# Substitutions in a nanobody against a DUF86 domain-containing protein

The target was a bacterial DUF86 domain-containing protein.

Target sequence: MYDLEIVIDLLHKLQEALNKIQVRMQSVKSVSDLTDSAKGVEKLDLLCMPLIVIGELVKKIDKLTDQSLLKNYPAIPWAEIKGMRNIVVHDYFNIDAEEIFNTCKEDIPRLSKTVGIMISDLGRK

Starting nanobody, numbered sequentially along the chain: EVQLVESGGGLVQPGGSLTLSCAASGFTISTYNNAWYRQAPGKKRELVAGITIDGDLKYMDSVKGRFTISRDNAKNSVYLQMNSLRAEDTAVYYCATFSFTDDSFFRVWGQGTLVTVSS

Predicted complex (target, then binder):
């Protein structure tokens, strides 16, 4: 049995990291927006830390809930989300901007929506 | 104030050599990972060479055997020795310093120095 208040707090922190990515992605239309200018490369760098945080928070939530919470939301590929840190740290000299872009564009909005549902489901009073 | 300042760029003929320098101020360069990147017109910025805190080296394939990254801790500087230069090496070269310490990722860039390889 897990501490619901701690899990909800972690889910809020997860939502914050997801929101940071979505805000930063508003001006990003293609991979070239992350690679072709000094400002673009700064945007790429600013996406890296939230992705690391997301992966680590999901791992912590899954461990804290003894793998019993995330399974209720099977549309999200949780194993891939837990591995998001590796997108950045696999080769931090040569960050894969295409993989970062695809993840931030496609996976992050779906995860953010699901996290909102999870918070609502757990916080019913 | 944390700064990286590149120097040593210029015009050079194919087959020639240049040494790029990156001087750090406001921090100790040997406590971070350091790298050289380059960006040609219309292309993305790409890694050229890197040196870790522990002194491990990394090079992109097209520069192996021609370029050498080094670090001089006494001068608080990183260097890129470029030999056997080719036209495709023409780019703005950027020095970068970055860290994963204290659960953070950040990267600091220099202003860049232009290298033109042309006959």
């Amino acid at each position: 049995m897990y501490d619901l208040e701690i899990v909800i707090d972690l889910l809020h922190k997860l939502q914050e990291a997801l929101n940071k990515i979505q805000v930063r992605m508003q001006s990003v239309k293609s991979v070239s927006d992350l690679t072709d200018s000094a400002k673009g490369v700064e945007k790429l760098d600013l996406l890296c830390m939230p992705l690391i945080v997301i992966g680590e928070l999901v791992k912590k939530i899954d461990k804290l809930t003894d793998q019993s919470l995330l399974k209720n939301y099977p549309a999200i590929p949780w194993a891939e989300i837990k591995g998001m840190r590796n997108i950045v740290v696999h080769d931090y000299f040569n960050i894969d901007a295409e993989e970062i872009f695809n993840t931030c564009k496609e996976d992050i909005p779906r995860l953010s929506k699901t996290v909102g549902i999870m918070i609502s489901d757990l916080g019913r009073k | 104030e944390v700064q990286l300042v590149e120097s040593g760029g210029g015009l050079v003929q194919p087959g020639g050599s240049l040494t790029l320098s990156c001087a750090a101020s406001g921090f100790t360069i040997s406590t971070y990972n350091n790298a050289w990147y380059r960006q040609a017109p219309g292309k993305k910025r790409e890694l050229v060479a890197g040196i870790t805190i522990d002194g491990d080296l990394k090079y992109m394939d097209s520069v192996k055997g021609r370029f050498t990254i080094s670090r001089d801790n006494a001068k608080n500087s990183v260097y890129l020795q470029m030999n056997s230069l080719r036209a495709e090496d023409t780019a703005v070269y950027y020095c970068a310093t970055f860290s994963f310490t204290d659960d953070s990722f950040f990267r600091v860039w220099g202003q860049g120095t232009l290298v033109t390889v042309s006959s």

All structures and changes in binding came from prediction, not measurement.

## Trial 1: F98I and D102E

Both substitutions lay in the binder's CDR3 loop, where Phe98 rested against target Tyr92 and Phe93, and Asp102 had no steady partner. The variant was predicted to bind more tightly than the starting design and became the reference, the design on which further trials built.

Ile98 kept only the Phe93 contact. Glu102 and neighboring Thr101 formed backbone hydrogen bonds with target Arg85, while binder Phe100 reached Arg85 and Phe105 reached target Val89. The loop may have settled more closely, though neither substitution could be credited alone.

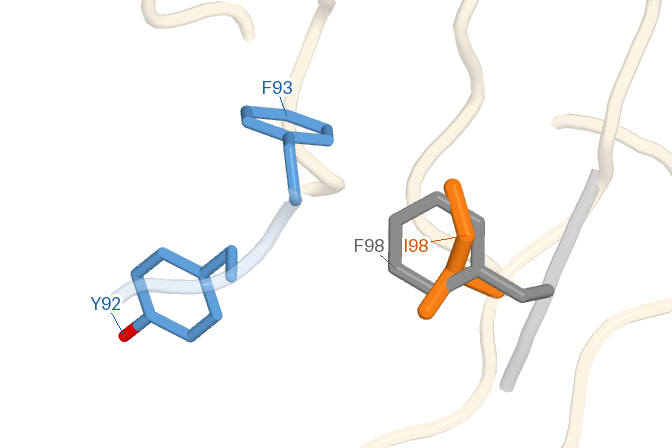
F98I beside target Tyr92 and Phe93, with the old side chain gray, the new one orange and target residues blue. Throughout, dashed lines are the polar contacts of just the one model drawn; the text follows the consensus of the predictions, so the two can differ.

## Trial 2: G50A, K58N and E102D

In CDR2, Gly50 grazed target Phe93, while Lys58 touched that ring and formed a salt bridge with target Asp91. Binder Glu102 had its backbone bond to Arg85. Predicted binding was far weaker, and the reference stayed.

The variant could not be placed reliably, so its contacts were unknown. Losing the charge that paired with Asp91 was one plausible cost.

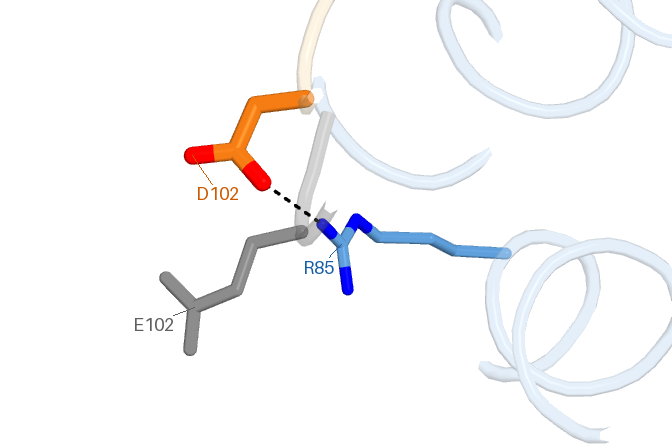
E102D with target Arg85.

## Trial 3: N34P, I98P and D103P

Asn34 in CDR1 lightly touched target Phe93, Ile98 lay against it, and Asp103 in CDR3 brushed target Met49 and Arg85. With prolines at these positions, the nanobody was predicted to bind far more weakly and was set aside.

No dependable arrangement emerged. Proline restricts the backbone and lacks an amide hydrogen, so these substitutions may have distorted the binding surface.

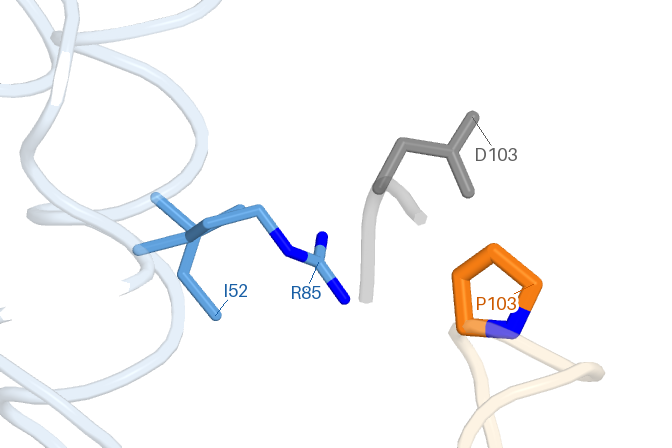
D103P, overlaid on the reference pose, near target Ile52 and Arg85.

## Trial 4: I51P, T101V and S104K

Binder Ile51, in CDR2, skimmed target Phe93. In CDR3, Thr101 had a backbone bond to target Arg85, and Ser104 just reached target Met49. The prediction was for much weaker binding, leaving the reference unchanged.

The complex was too uncertain for contacts to explain this. Proline might have disturbed the strand leading into CDR2, but its effect was not isolated.

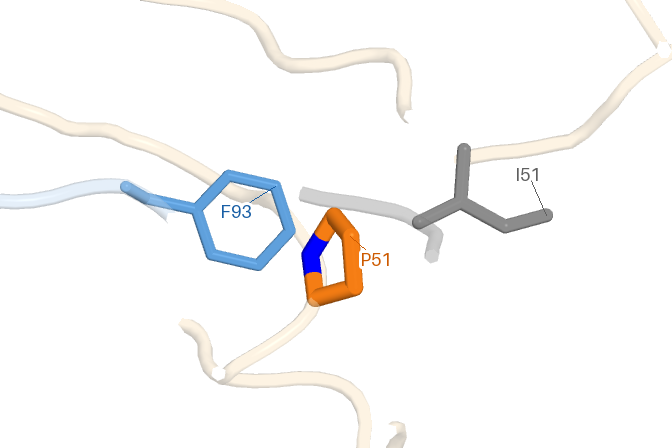
I51P, overlaid on the reference pose, beside target Phe93.

## Trial 5: F100W, S104G and F105I

Within CDR3, Phe100 contacted target Arg85 and Val89, Ser104 grazed Met49, and Phe105 sat against target Cys48, Ile52, Val89 and Ile95. This variant was expected to bind far more weakly and was dropped.

Its position on the target was unresolved. Tryptophan may have been too bulky, glycine too flexible, or isoleucine too small to cover the hydrophobic patch beneath Phe105.

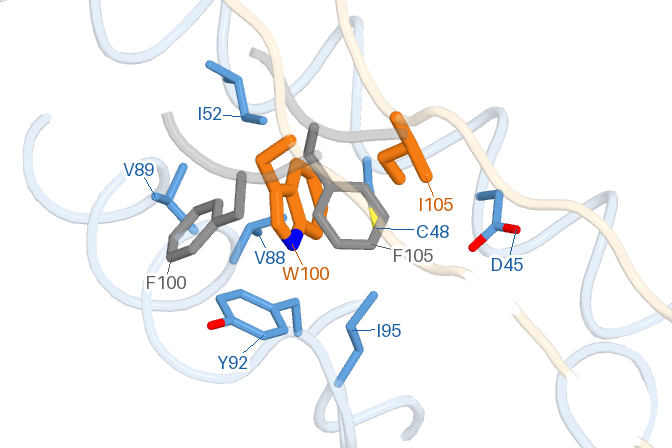
F100W and F105I among target Asp45, Cys48, Ile52, Val88, Val89, Tyr92 and Ile95.

## Trial 6: F100V, E102D and S104Y

Binder Phe100 lay against target Arg85 and Val89, Glu102 had a backbone bond to Arg85, and Ser104 scarcely met Met49. Tighter binding was predicted, and this variant became the reference.

Val100 contacted target Val89 and Tyr92, Asp102 formed a salt bridge with Arg85, and Tyr104 leaned on Met49. Target Tyr92 also gained a hydrogen bond from binder Asn33 and contact with Ile98, although some interactions disappeared, including Thr101's bond to Arg85. A compact residue at 100 and a ring against methionine plausibly improved the nonpolar fit.

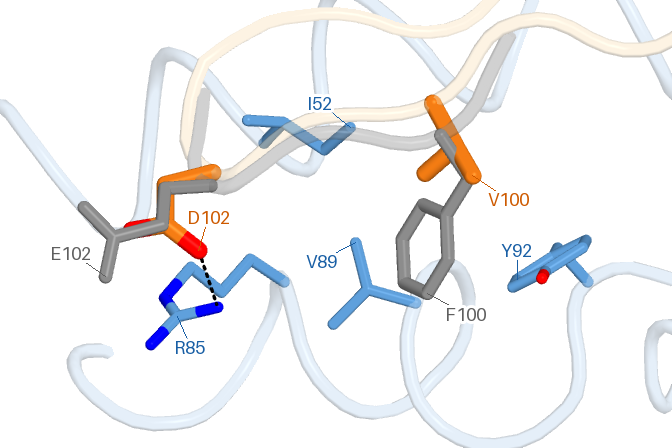
F100V and E102D with target Ile52, Arg85, Val89 and Tyr92.

## Trial 7: N33A and I53R

Asn33 in CDR1 touched target Tyr92 and Phe93 and hydrogen-bonded to the tyrosine, whereas Ile53 in CDR2 had no lasting contact. Predicted binding was about the same, so the reference was retained.

Ala33 still touched both rings without the hydrogen bond, and Arg53 found no steady partner. That bond therefore seemed to contribute little.

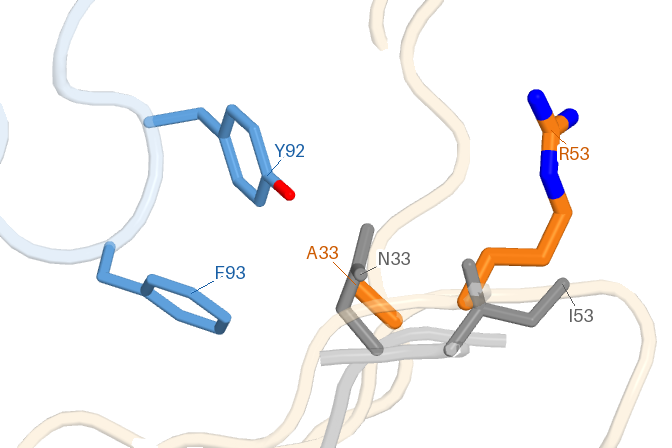
N33A and I53R, shown with target Tyr92 and Phe93.

## Trial 8: N33Y, V100L and D102K

Binder Asn33 contacted target Tyr92 and Phe93, Val100 met target Val89 and Tyr92, and Asp102 paired with Arg85. The variant was predicted to bind more weakly and was not kept.

Tyr33 and Leu100 retained their neighbors, but the hydrogen bond from 33 was lost. The salt bridge gave way to backbone bonds to Arg85 from Lys102 and Thr101. Placing a positive charge near arginine may have hurt, as may the larger side chains at 33 and 100.

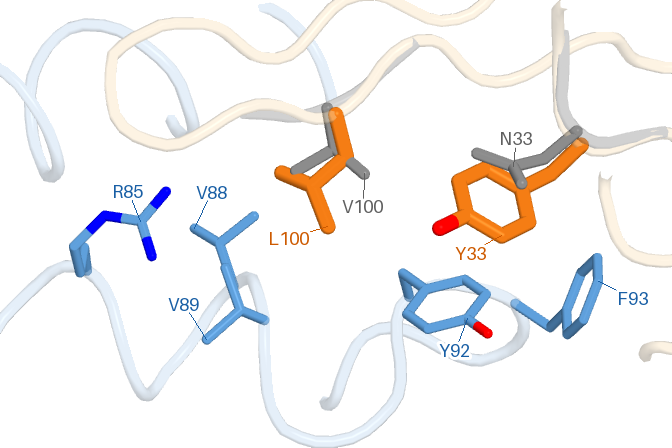
V100L and N33Y with target Arg85, Val88, Val89, Tyr92 and Phe93.

## Trial 9: N33D and D102G

These substitutions replaced binder Asn33, hydrogen-bonded to target Tyr92, and Asp102, the charged partner of target Arg85. Computed binding weakened, and the reference held.

Asp33 preserved the hydrogen bond and ring contacts. Gly102 offered Arg85 only a backbone bond, and binder Asp103 moved against target Glu56. The lost salt bridge and the meeting of negative charges were both possible causes.

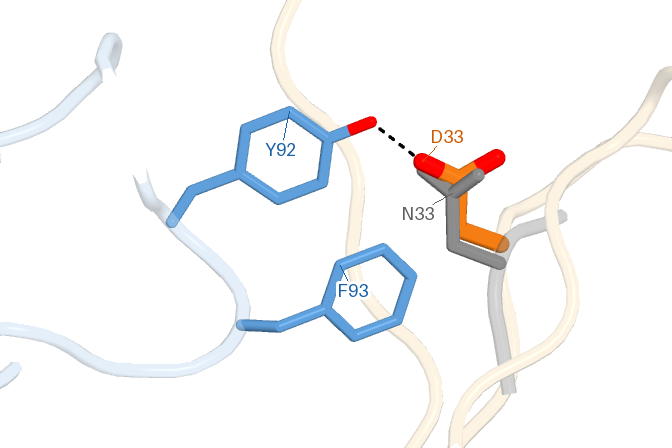
N33D beside target Tyr92 and Phe93.

## Trial 10: D102E, D103N and F106K

In CDR3, Asp102 paired with target Arg85, Asp103 sat near the like charge of target Glu56, and Phe106 had no steady contact. The resulting nanobody was predicted to bind more tightly and took over as the reference.

Asn103 rested against Glu56 and hydrogen-bonded to Arg85, while Glu102 kept only glancing contacts and Lys106 found no regular partner. Binder Gln39 regained a bond to the backbone of target Thr35, and Asn33 lost its bond to Tyr92. Relieving repulsion at 103 probably helped offset the lost salt bridge, although that substitution was not tested alone.

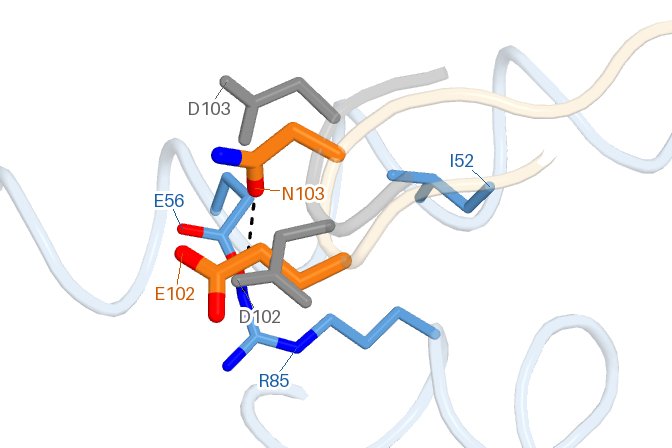
D103N and D102E with target Ile52, Glu56 and Arg85.

## Trial 11: N33D, I98A and E102G

Binder Asn33 and Ile98 both lay against target Tyr92 and Phe93, while Glu102 skimmed target Ile52, Glu56, Arg85 and Val89. Far weaker binding was predicted, and the substitutions were discarded.

No trustworthy placement was found. Because aspartate at 33 and glycine at 102 had allowed a defined interface in trial 9, suspicion fell on the shortened side chain at 98, though the reference had since changed.

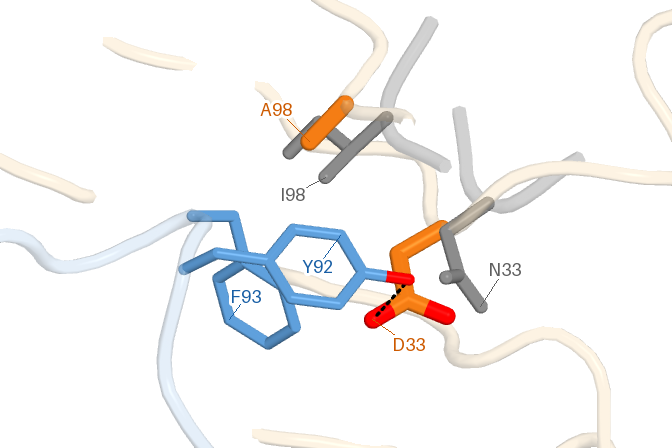
N33D and I98A beside target Tyr92 and Phe93.

## Trial 12: I98G and N103D

Binder Ile98 contacted target Tyr92 and Phe93, and Asn103 engaged target Glu56 and Arg85. Replacing both weakened predicted binding greatly, so the reference remained.

Gly98 hardly reached Tyr92, Asp103 merely brushed target Met49, and binder Tyr104 lost its hold on that methionine, although Phe105 picked up Tyr92. Removing hydrophobic bulk and restoring a negative charge near Glu56 may together have shifted CDR3.

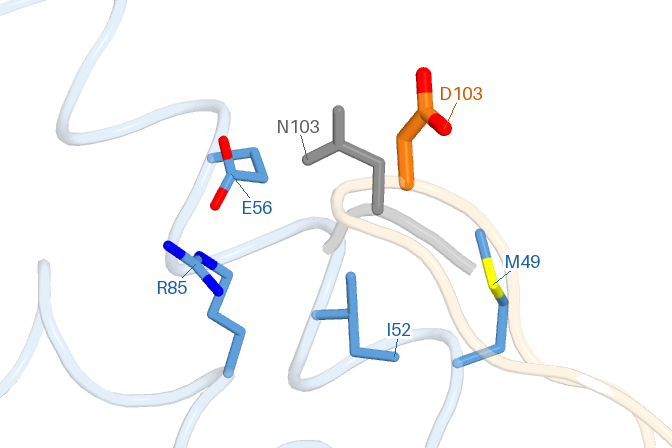
N103D with target Met49, Ile52, Glu56 and Arg85.

## Trial 13: N33D, G50F and N103D

Binder Asn33 touched target Tyr92 and Phe93, Gly50 grazed Phe93, and Asn103 met target Glu56 and Arg85. The variant was predicted to bind much more weakly and was not carried forward.

Its contacts could not be established. Phenylalanine at 50 might have crowded Phe93, while Asp103 could have renewed the repulsion with Glu56.

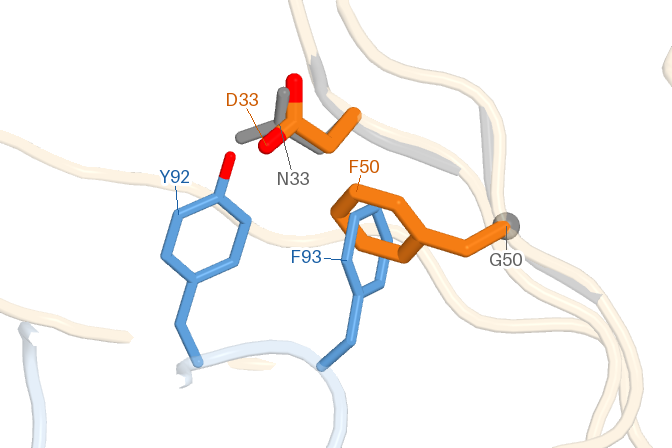
N33D and G50F, overlaid on the reference pose, near target Tyr92 and Phe93.

## Trial 14: I51L, T52A and Y104F

In CDR2, Ile51 brushed target Phe93 and Thr52 rested against it. Binder Tyr104 lay on target Met49. Expected binding was essentially unchanged, and the reference stayed.

Each new residue kept its predecessor's contact, and binder Asn33 regained its bond to Tyr92. The hydroxyl groups at 52 and 104 appeared dispensable, consistent with mainly nonpolar contacts.

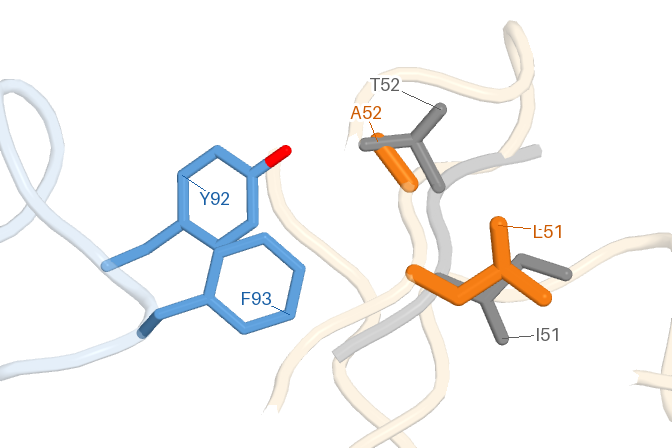
T52A and I51L with target Tyr92 and Phe93.

## Trial 15: T101K and R107K

In CDR3, Thr101 lightly touched target Val89, and Arg107 lay against target Asp45 in a salt bridge. With lysine at both positions, the nanobody was predicted to bind more weakly and did not replace the reference.

Lys107 preserved the salt bridge, and Lys101 grazed target Arg85. Despite some gains elsewhere, binder framework residues Gln39 and Arg45 lost their hydrogen bonds to the backbone of target Thr35. A shift that loosened this edge of the interface was a possible explanation.

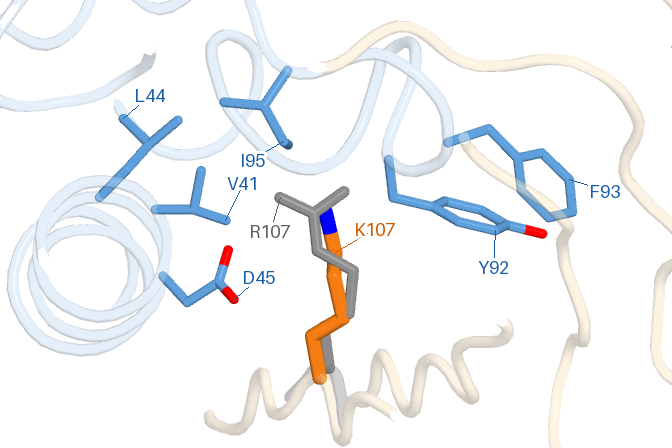
R107K among target Val41, Leu44, Asp45, Tyr92, Phe93 and Ile95.

## The final design: F98I, F100V, D102E, D103N, S104Y and F106K

The reference from trial 10 was the best overall. It had a confidently modelled interface and was predicted to bind far more tightly than the starting nanobody.

Final sequence: EVQLVESGGGLVQPGGSLTLSCAASGFTISTYNNAWYRQAPGKKRELVAGITIDGDLKYMDSVKGRFTISRDNAKNSVYLQMNSLRAEDTAVYYCATISVTENYFKRVWGQGTLVTVSS

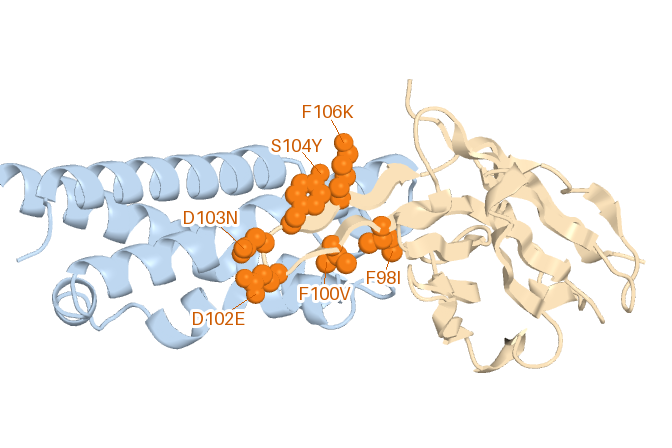
The final complex, with the target pale blue, the binder pale orange and side chains that differ from the start as orange spheres.

## What the predictions favored

The favored binder surrounded target Phe93 with Asn33, Ala35, Leu47, Thr52 and Ile98, while Tyr37 bonded to its backbone. CDR3 supplied branched hydrophobic residues at 98 and 100 against target Tyr92, an aromatic ring at 104 against Met49, and Phe105 against target Asp45, Cys48, Val88 and Ile95. Neutral, polar Asn103 suited the neighboring charges of target Glu56 and Arg85. Every reference had an acidic residue at 102, though a salt bridge there was not essential.

Polar contacts completed the interface: binder Lys58 with target Asp91, binder Arg107 and Trp109 with target Asp45, and binder Gln39 and Arg45 with the backbone around target Thr35. The framework's contribution was inferred from contacts alone.

Because substitutions always came in groups, each warning remained tentative. The predictions argued against introducing prolines in the CDRs, shrinking 98 to alanine or glycine, enlarging Gly50 or Val100, placing aspartate at 103 or lysine at 101 or 102, and replacing Lys58, Phe105 or Arg107.